User: A tryptophan juts from a helix at this site on a Flavobacteriaceae helix-turn-helix domain-containing protein. How does the nanobody meet it?

Target: MITKTIEVQEITVDELADRVADKLLIKIKHYLNDLHTNGNEAYLTRQETADFLKISLVSLWNWTNKGIIKSYAVGNKRYYNKQEILAILRK

Starting nanobody: QVQLQESGGGLVQAGGSLRLSCAASGYISSSYEVGWYRQAPGKEREFVAAISSSGNTNYADSVKGRFTISRDNAKNTVYLQMNSLKPEDTAVYYCAAVDEDNDNSAYWGQGTQVTVSS

Backbone model:
């Protein structure tokens, strides 16, 4: 009986999963580095925004709810555009 | 999910004290910042005080030295001790909680009335 299965393809399911995870991690890390480089000049995390404005997270959440400042969601995180923040502060 | 219930509001004479409580139906000691806001009639809701999960506190200038925010992790409760109350402190007081690890998880309480008579 001849088997033309996973052994012909040289890797196990676990090895394939590990290689996919490693590649994904590299791509995510590269994307985060690109976002961090541009984001530190253009986009801030919620905590960075609160620190920049010298306010509590509760206050930042309240400002966001009232529409005073806009957030942009990526998964469980929200980011703030620094130029939009500076425009609000000019008022 | 966190649900917030304020209590301890009421009528008090100027110079008096009240302690507000914000009880949470969820864990608030490791991942939530809790804060207090107040709103007087015809005015915008204003920041009063906040306490982070690590215990760092922040106060509005108008209440520094008179109000103290604290937390009791065993009771899932945050307190606002209000001393030397003034008629200007009359407002509906709201607690709020913000998840420090999930930016989409945040809640207001329903508010409790504080009235300071002269």
């Amino acid at each position: 009986m001849i088997t033309k299965t996973i052994e012909v393809q040289e890797i196990t399911v676990d090895e394939l999963a590990d290689r996919v995870a490693d590649k994904l991690l590299i791509k995510i890390k590269h994307y985060l580095n690109d976002l961090h480089t541009n984001g530190n000049e253009a986009y801030l995390t919620r905590q960075e925004t609160a620190d920049f404005l010298k306010i509590s997270l509760v206050s930042l959440w309240n400002w966001t709810n009232k529409g005073i400042i806009k957030s942009y969601a990526v998964g469980n995180k929200r980011y703030y555009n620094k130029q939009e923040i500076l425009a609000i502060l000019r008022k | 999910q966190v649900q917030l219930q304020e209590s301890g509001g009421g009528l008090v004479q100027a110079g008096g004290s009240l302690r507000l409580s914000c009880a949470a139906s969820g864990y608030i000691s490791s991942s939530y910042e809790v804060g207090w806001y107040r709103q007087a009639p015809g005015k915008e809701r204003e920041f009063v005080a906040a306490i982070s999960s690590s215990g760092n506190t922040n106060y509005a200038d108008s209440v520094k030295g008179r109000f103290t925010i604290s937390r009791d992790n065993a009771k899932n409760t945050v307190y606002l001790q209000m001393n030397s109350l003034k008629p200007e402190d009359t407002a509906v007081y709201y607690c709020a909680a913000v998840d420090e690890d999930n930016d989409n998880s945040a809640y207001w309480g329903q508010g409790t009335q504080v009235t300071v008579s002269s």

Advisor: All structures and outcomes here are computed, not measured in an assay. With each chain numbered sequentially, binder V98, A106 and W108 rest against that tryptophan, target W61. Binder E33 and Y37 meet the same helix, while D103 in CDR3 forms a salt bridge with target R46.

User: What happens with binder replacements E33D and D103Q?

Advisor: This mutant badly underperforms the starting design in silico, with no reliable pose. In the parent, E33 hydrogen-bonds to the backbone of target L57 and V58. Aspartate may fall short, and glutamine lacks the charge for R46.

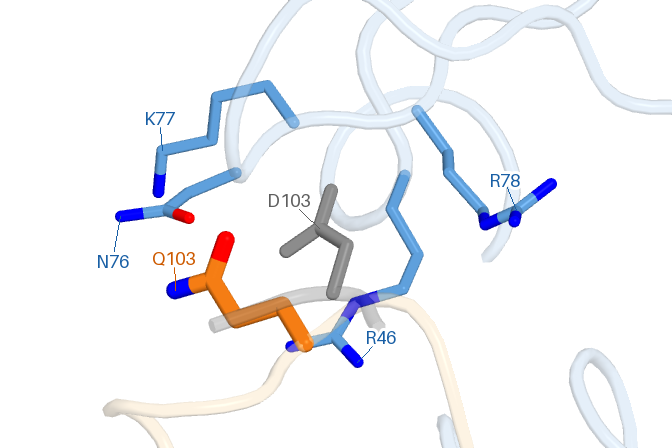
D103Q on the earlier pose near R46, N76, K77 and R78, with the old side chain gray, the new orange and target residues blue. Throughout, dashed lines are the polar contacts of just the one model drawn; a bond that most other predictions lack is treated as absent in the text.

User: And N58H with D101N?

Advisor: The pair is predicted to be advantageous and becomes the parent. In CDR2, N58 only grazes target S56, whereas the histidine ring lies against I55 and S56. N101 stays peripheral, and binder Y37 loses a hydrogen bond to the S59 backbone. Better packing may help, but neither replacement is isolated.

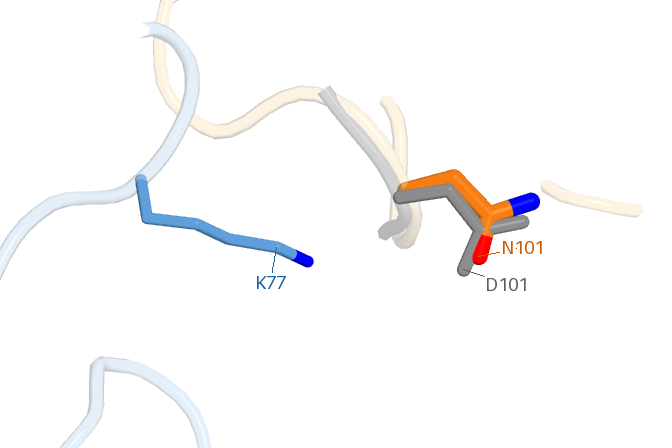
D101N beside target K77, with the old binder on the new pose.

User: What about A106G in CDR3?

Advisor: It is predicted to bind more tightly and is carried forward. Alanine presses on target W61, while glycine hardly reaches it. Removing the methyl may give the indole room or free the loop.

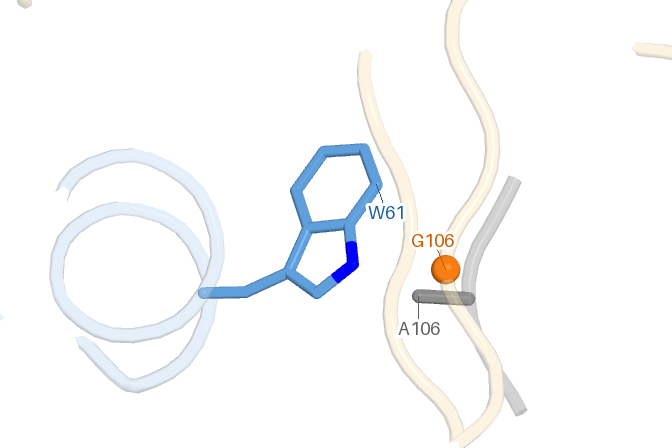
A106G beside target W61.

User: How do E33N and D103E fare?

Advisor: They are computed to be strongly unfavorable. N33 loses the hydrogen bonds to target L57 and V58. E103 forms salt bridges with R46 and K77, but no longer nestles against N76 and R78, and the pose shifts. Keeping this charge is not enough for the pair.

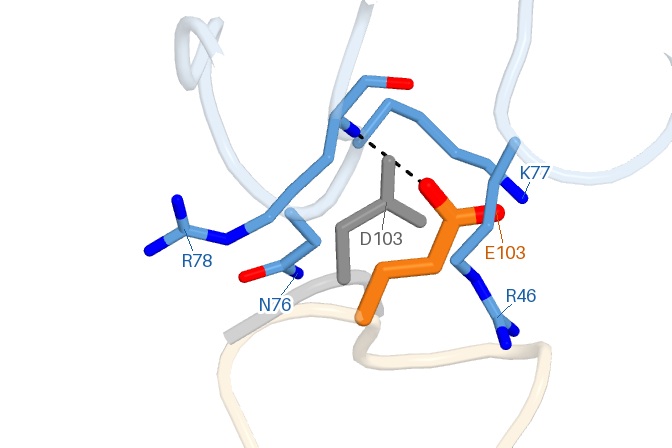
D103E near target R46, N76, K77 and R78, with the old binder on the new pose.

User: S105A with G106A?

Advisor: Predicted binding is far weaker. A105 has no lasting target contact, and A106 leans on W61 again, while binder W108 loses target N62 and H58 loses I55. This fits crowding at 106, though S105A may contribute.

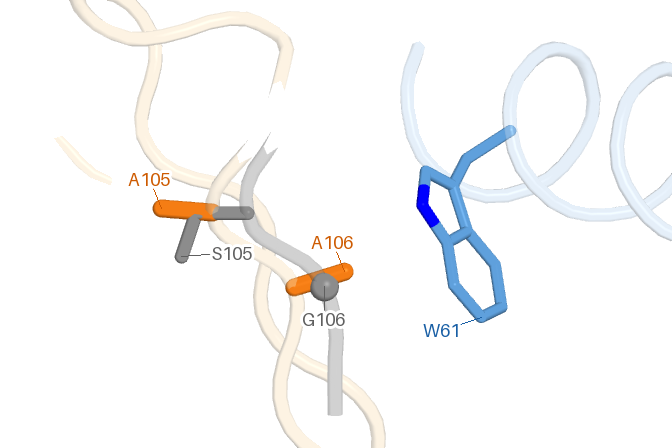
G106A and S105A near target W61.

User: What does G106H do alone?

Advisor: It underperforms the parent by a wide margin in silico. Unlike glycine, histidine packs and hydrogen-bonds with target W61, yet W108 again loses N62. The added contact seems to disturb its neighbors.

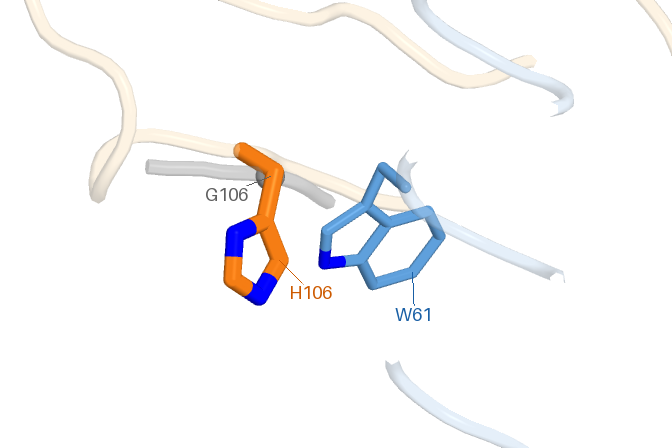
G106H beside target W61.

User: And G106F?

Advisor: This is predicted to be damaging, though less so. Phenylalanine reaches target V58 and W61, apparently displacing binder V98 and W108 from the indole. Glycine remains preferable, but size alone does not order these results.

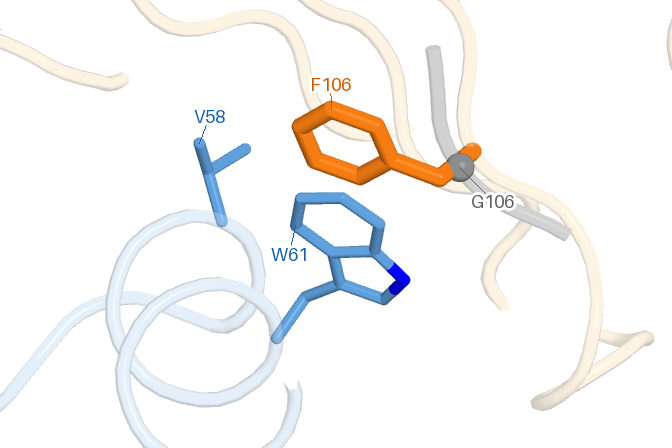
G106F near target V58 and W61.

User: What about H58Y and V98D?

Advisor: The mutant is computed to be highly unfavorable and has no dependable pose. V98 normally fits against target L57, V58 and W61, a greasy patch where burying a carboxylate would be costly. The tyrosine's share is unknown.

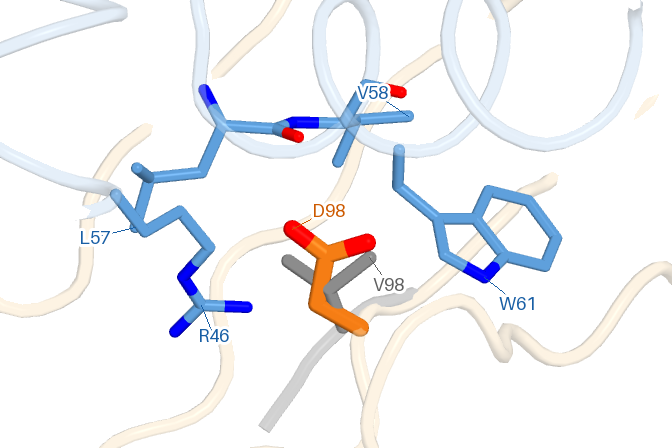
V98D on the earlier pose near target L57, V58 and W61.

User: G35F with V98Y?

Advisor: These are predicted to be severely damaging, leaving the pose uncertain. G35 in CDR1 lies just beside target V58, which V98 also contacts, so the rings may overfill that space.

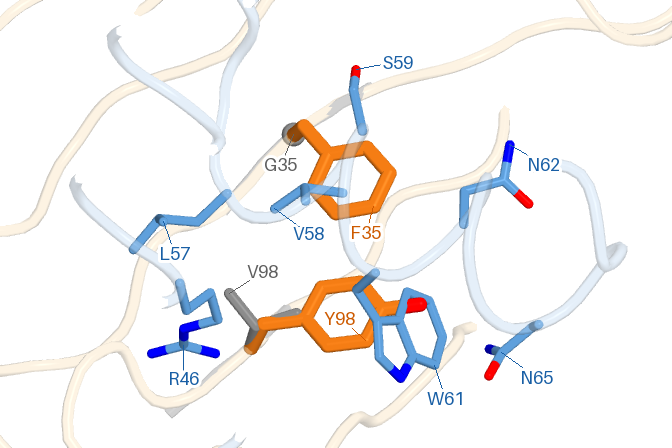
V98Y and G35F on the earlier pose near target L57, V58 and W61.

User: And G35R with E100D?

Advisor: The mutant falls far below the parent in silico, with no convincing pose. E100 bonds to target R46 through its backbone, which aspartate retains. A bulky, charged arginine beside target V58 is therefore the likelier problem.

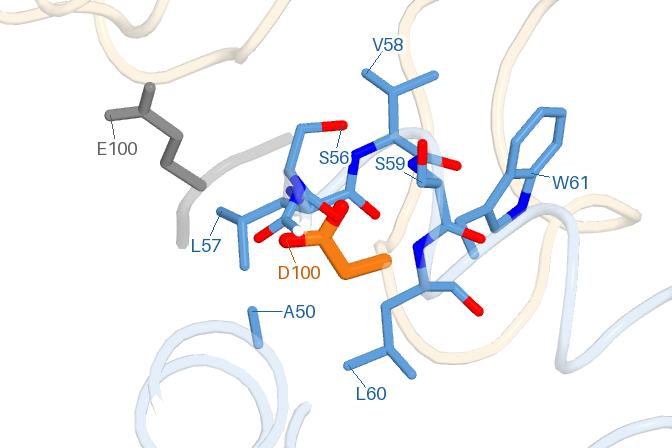
E100D on the earlier pose, with target residues including L57, V58 and W61.

User: What does S105N do?

Advisor: It is predicted to be tolerated, with no real change, so the parent stays. Serine only brushes target W61 and asparagine makes no stable contact, suggesting that this side chain does little at the interface.

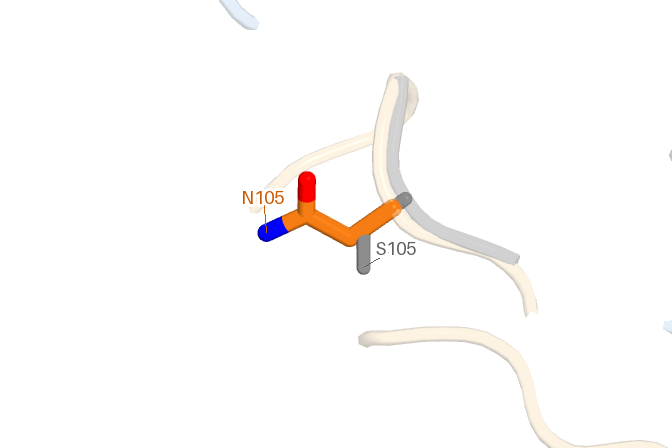
S105N, with no target residue close enough to draw.

User: H58F with S105I?

Advisor: The computed effect is neutral, and neither is kept. Phenylalanine covers target I55 and S56 as histidine does, so a ring may be what counts. I105 stays clear of the target. Binder N102 gains a hydrogen bond to N76, while Y37 loses N62.

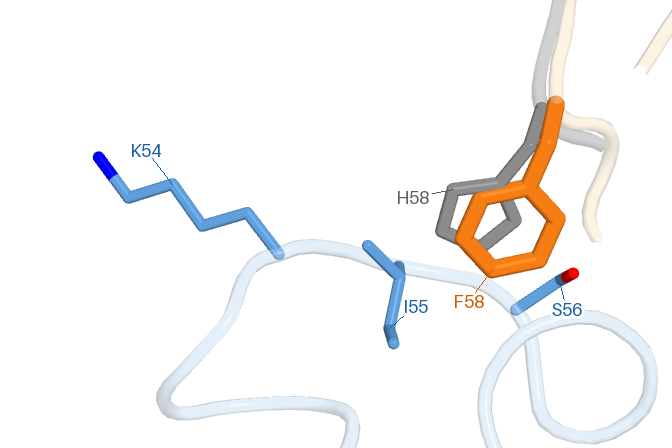
H58F near target K54, I55 and S56.

User: How about D99T and N101L?

Advisor: This mutant is predicted to bind much more weakly. T99 keeps the backbone bond to target R46 and L101 gains one, but E100 loses its own and D103 loses its salt bridge. CDR3 appears to rearrange at the expense of that charge pair.

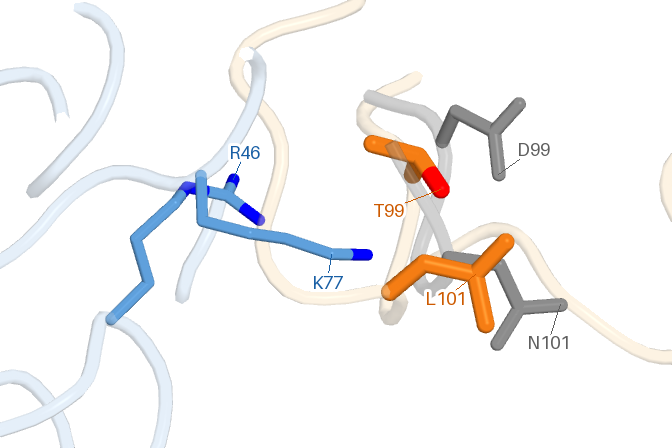
D99T and N101L near target R46 and K77.

User: D103N with S105R?

Advisor: The pair underperforms in silico. Neutral N103 trades the salt bridge and the contacts with target N76, K77 and R78 for a backbone bond to R46. Binder N104 also lets go of G75 and R78. R105 merely skims W61, so the lost acid is the likelier cause.

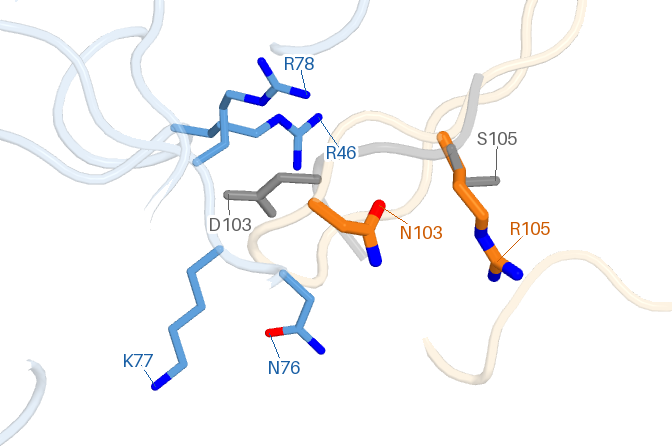
D103N and S105R near target R46, N76, K77 and R78.

User: And V34M with S105N?

Advisor: The mutant outperforms the parent in silico and replaces it. M34 in CDR1 grazes target V58 as valine does, N105 has no persistent contact, and N102 gains a hydrogen bond to N76. Since S105N alone is neutral, V34M or the combination seems responsible, though the contacts do not clearly show why.

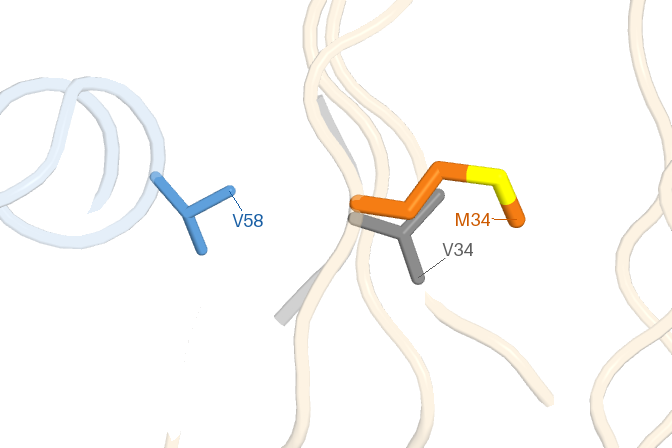
V34M beside target V58.

User: What about N101Y and N102D?

Advisor: Together they are computed to be unfavorable. Y101 gains a backbone bond to target K77, but D102 loses the hydrogen bond to N76, and D103 stops packing there. An amide, which can donate as well as accept, may suit N76 better.

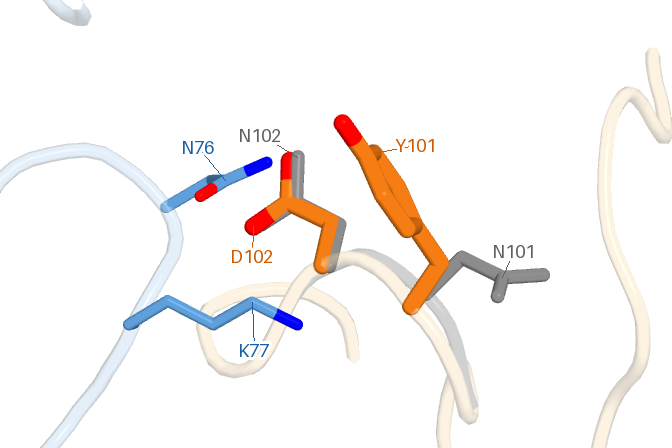
N101Y and N102D near target N76 and K77, with the old binder on the new pose.

User: H58W with V98W?

Advisor: Binding is predicted to be far weaker, with no trustworthy pose. Tryptophan is hydrophobic but may be too large for valine's niche against target L57, V58 and W61. It could also be too bulky over I55 and S56.

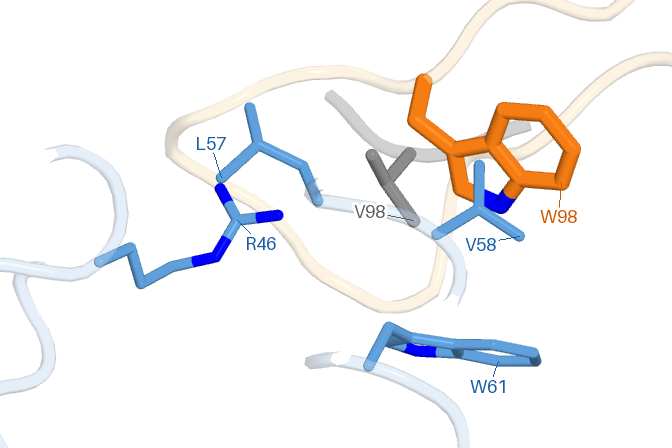
V98W near target L57, V58 and W61.

User: And N104T with G106M?

Advisor: They are predicted to be very damaging. Shorter T104 loses the hydrogen bonds to target G75 and R78. M106 fills the space beside W61 that glycine leaves open, and V98 loses that contact. Either could hurt.

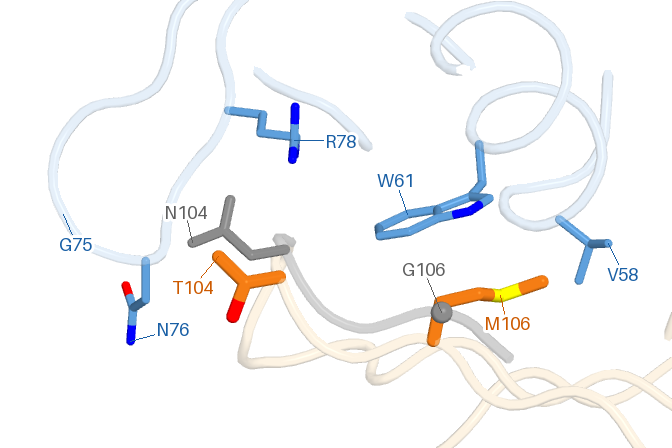
N104T and G106M near target V58, W61, G75, N76 and R78.

User: Which design comes out best, and what does this target want?

Advisor: The best carries V34M, N58H, D101N, S105N and A106G. It far outperforms the start in silico, with a confidently modelled interface.

Final nanobody: QVQLQESGGGLVQAGGSLRLSCAASGYISSSYEMGWYRQAPGKEREFVAAISSSGNTHYADSVKGRFTISRDNAKNTVYLQMNSLKPEDTAVYYCAAVDENNDNNGYWGQGTQVTVSS

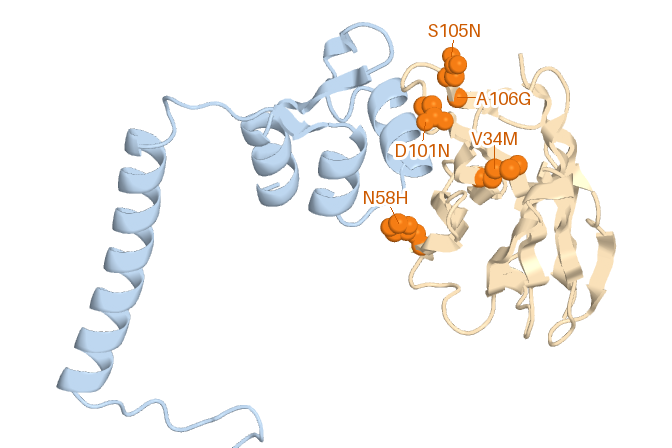
The final complex, with target pale blue, binder pale orange and changed side chains as orange spheres.

At the target's L57, V58 and W61 patch, the predictions favor compact, hydrophobic V98, with W108 against W61 and N62 and glycine at 106. E33 reaches the helix backbone, and Y37 hydrogen-bonds to S59. A modest ring at binder 58 suits target I55 and S56, while framework F47 touches S56 and E44 pairs with K66.

At target R46 and the G75 to R78 stretch, they favor the short acid D103 between the amides N102 and N104, with the backbone of D99 and E100 holding R46. Position 105 is comparatively permissive.

They disfavor side chains at 106, even those that add contacts. Bulk or charge at 35 and 98, and replacements of E33 or D103, also look best avoided, although that evidence comes only from paired changes.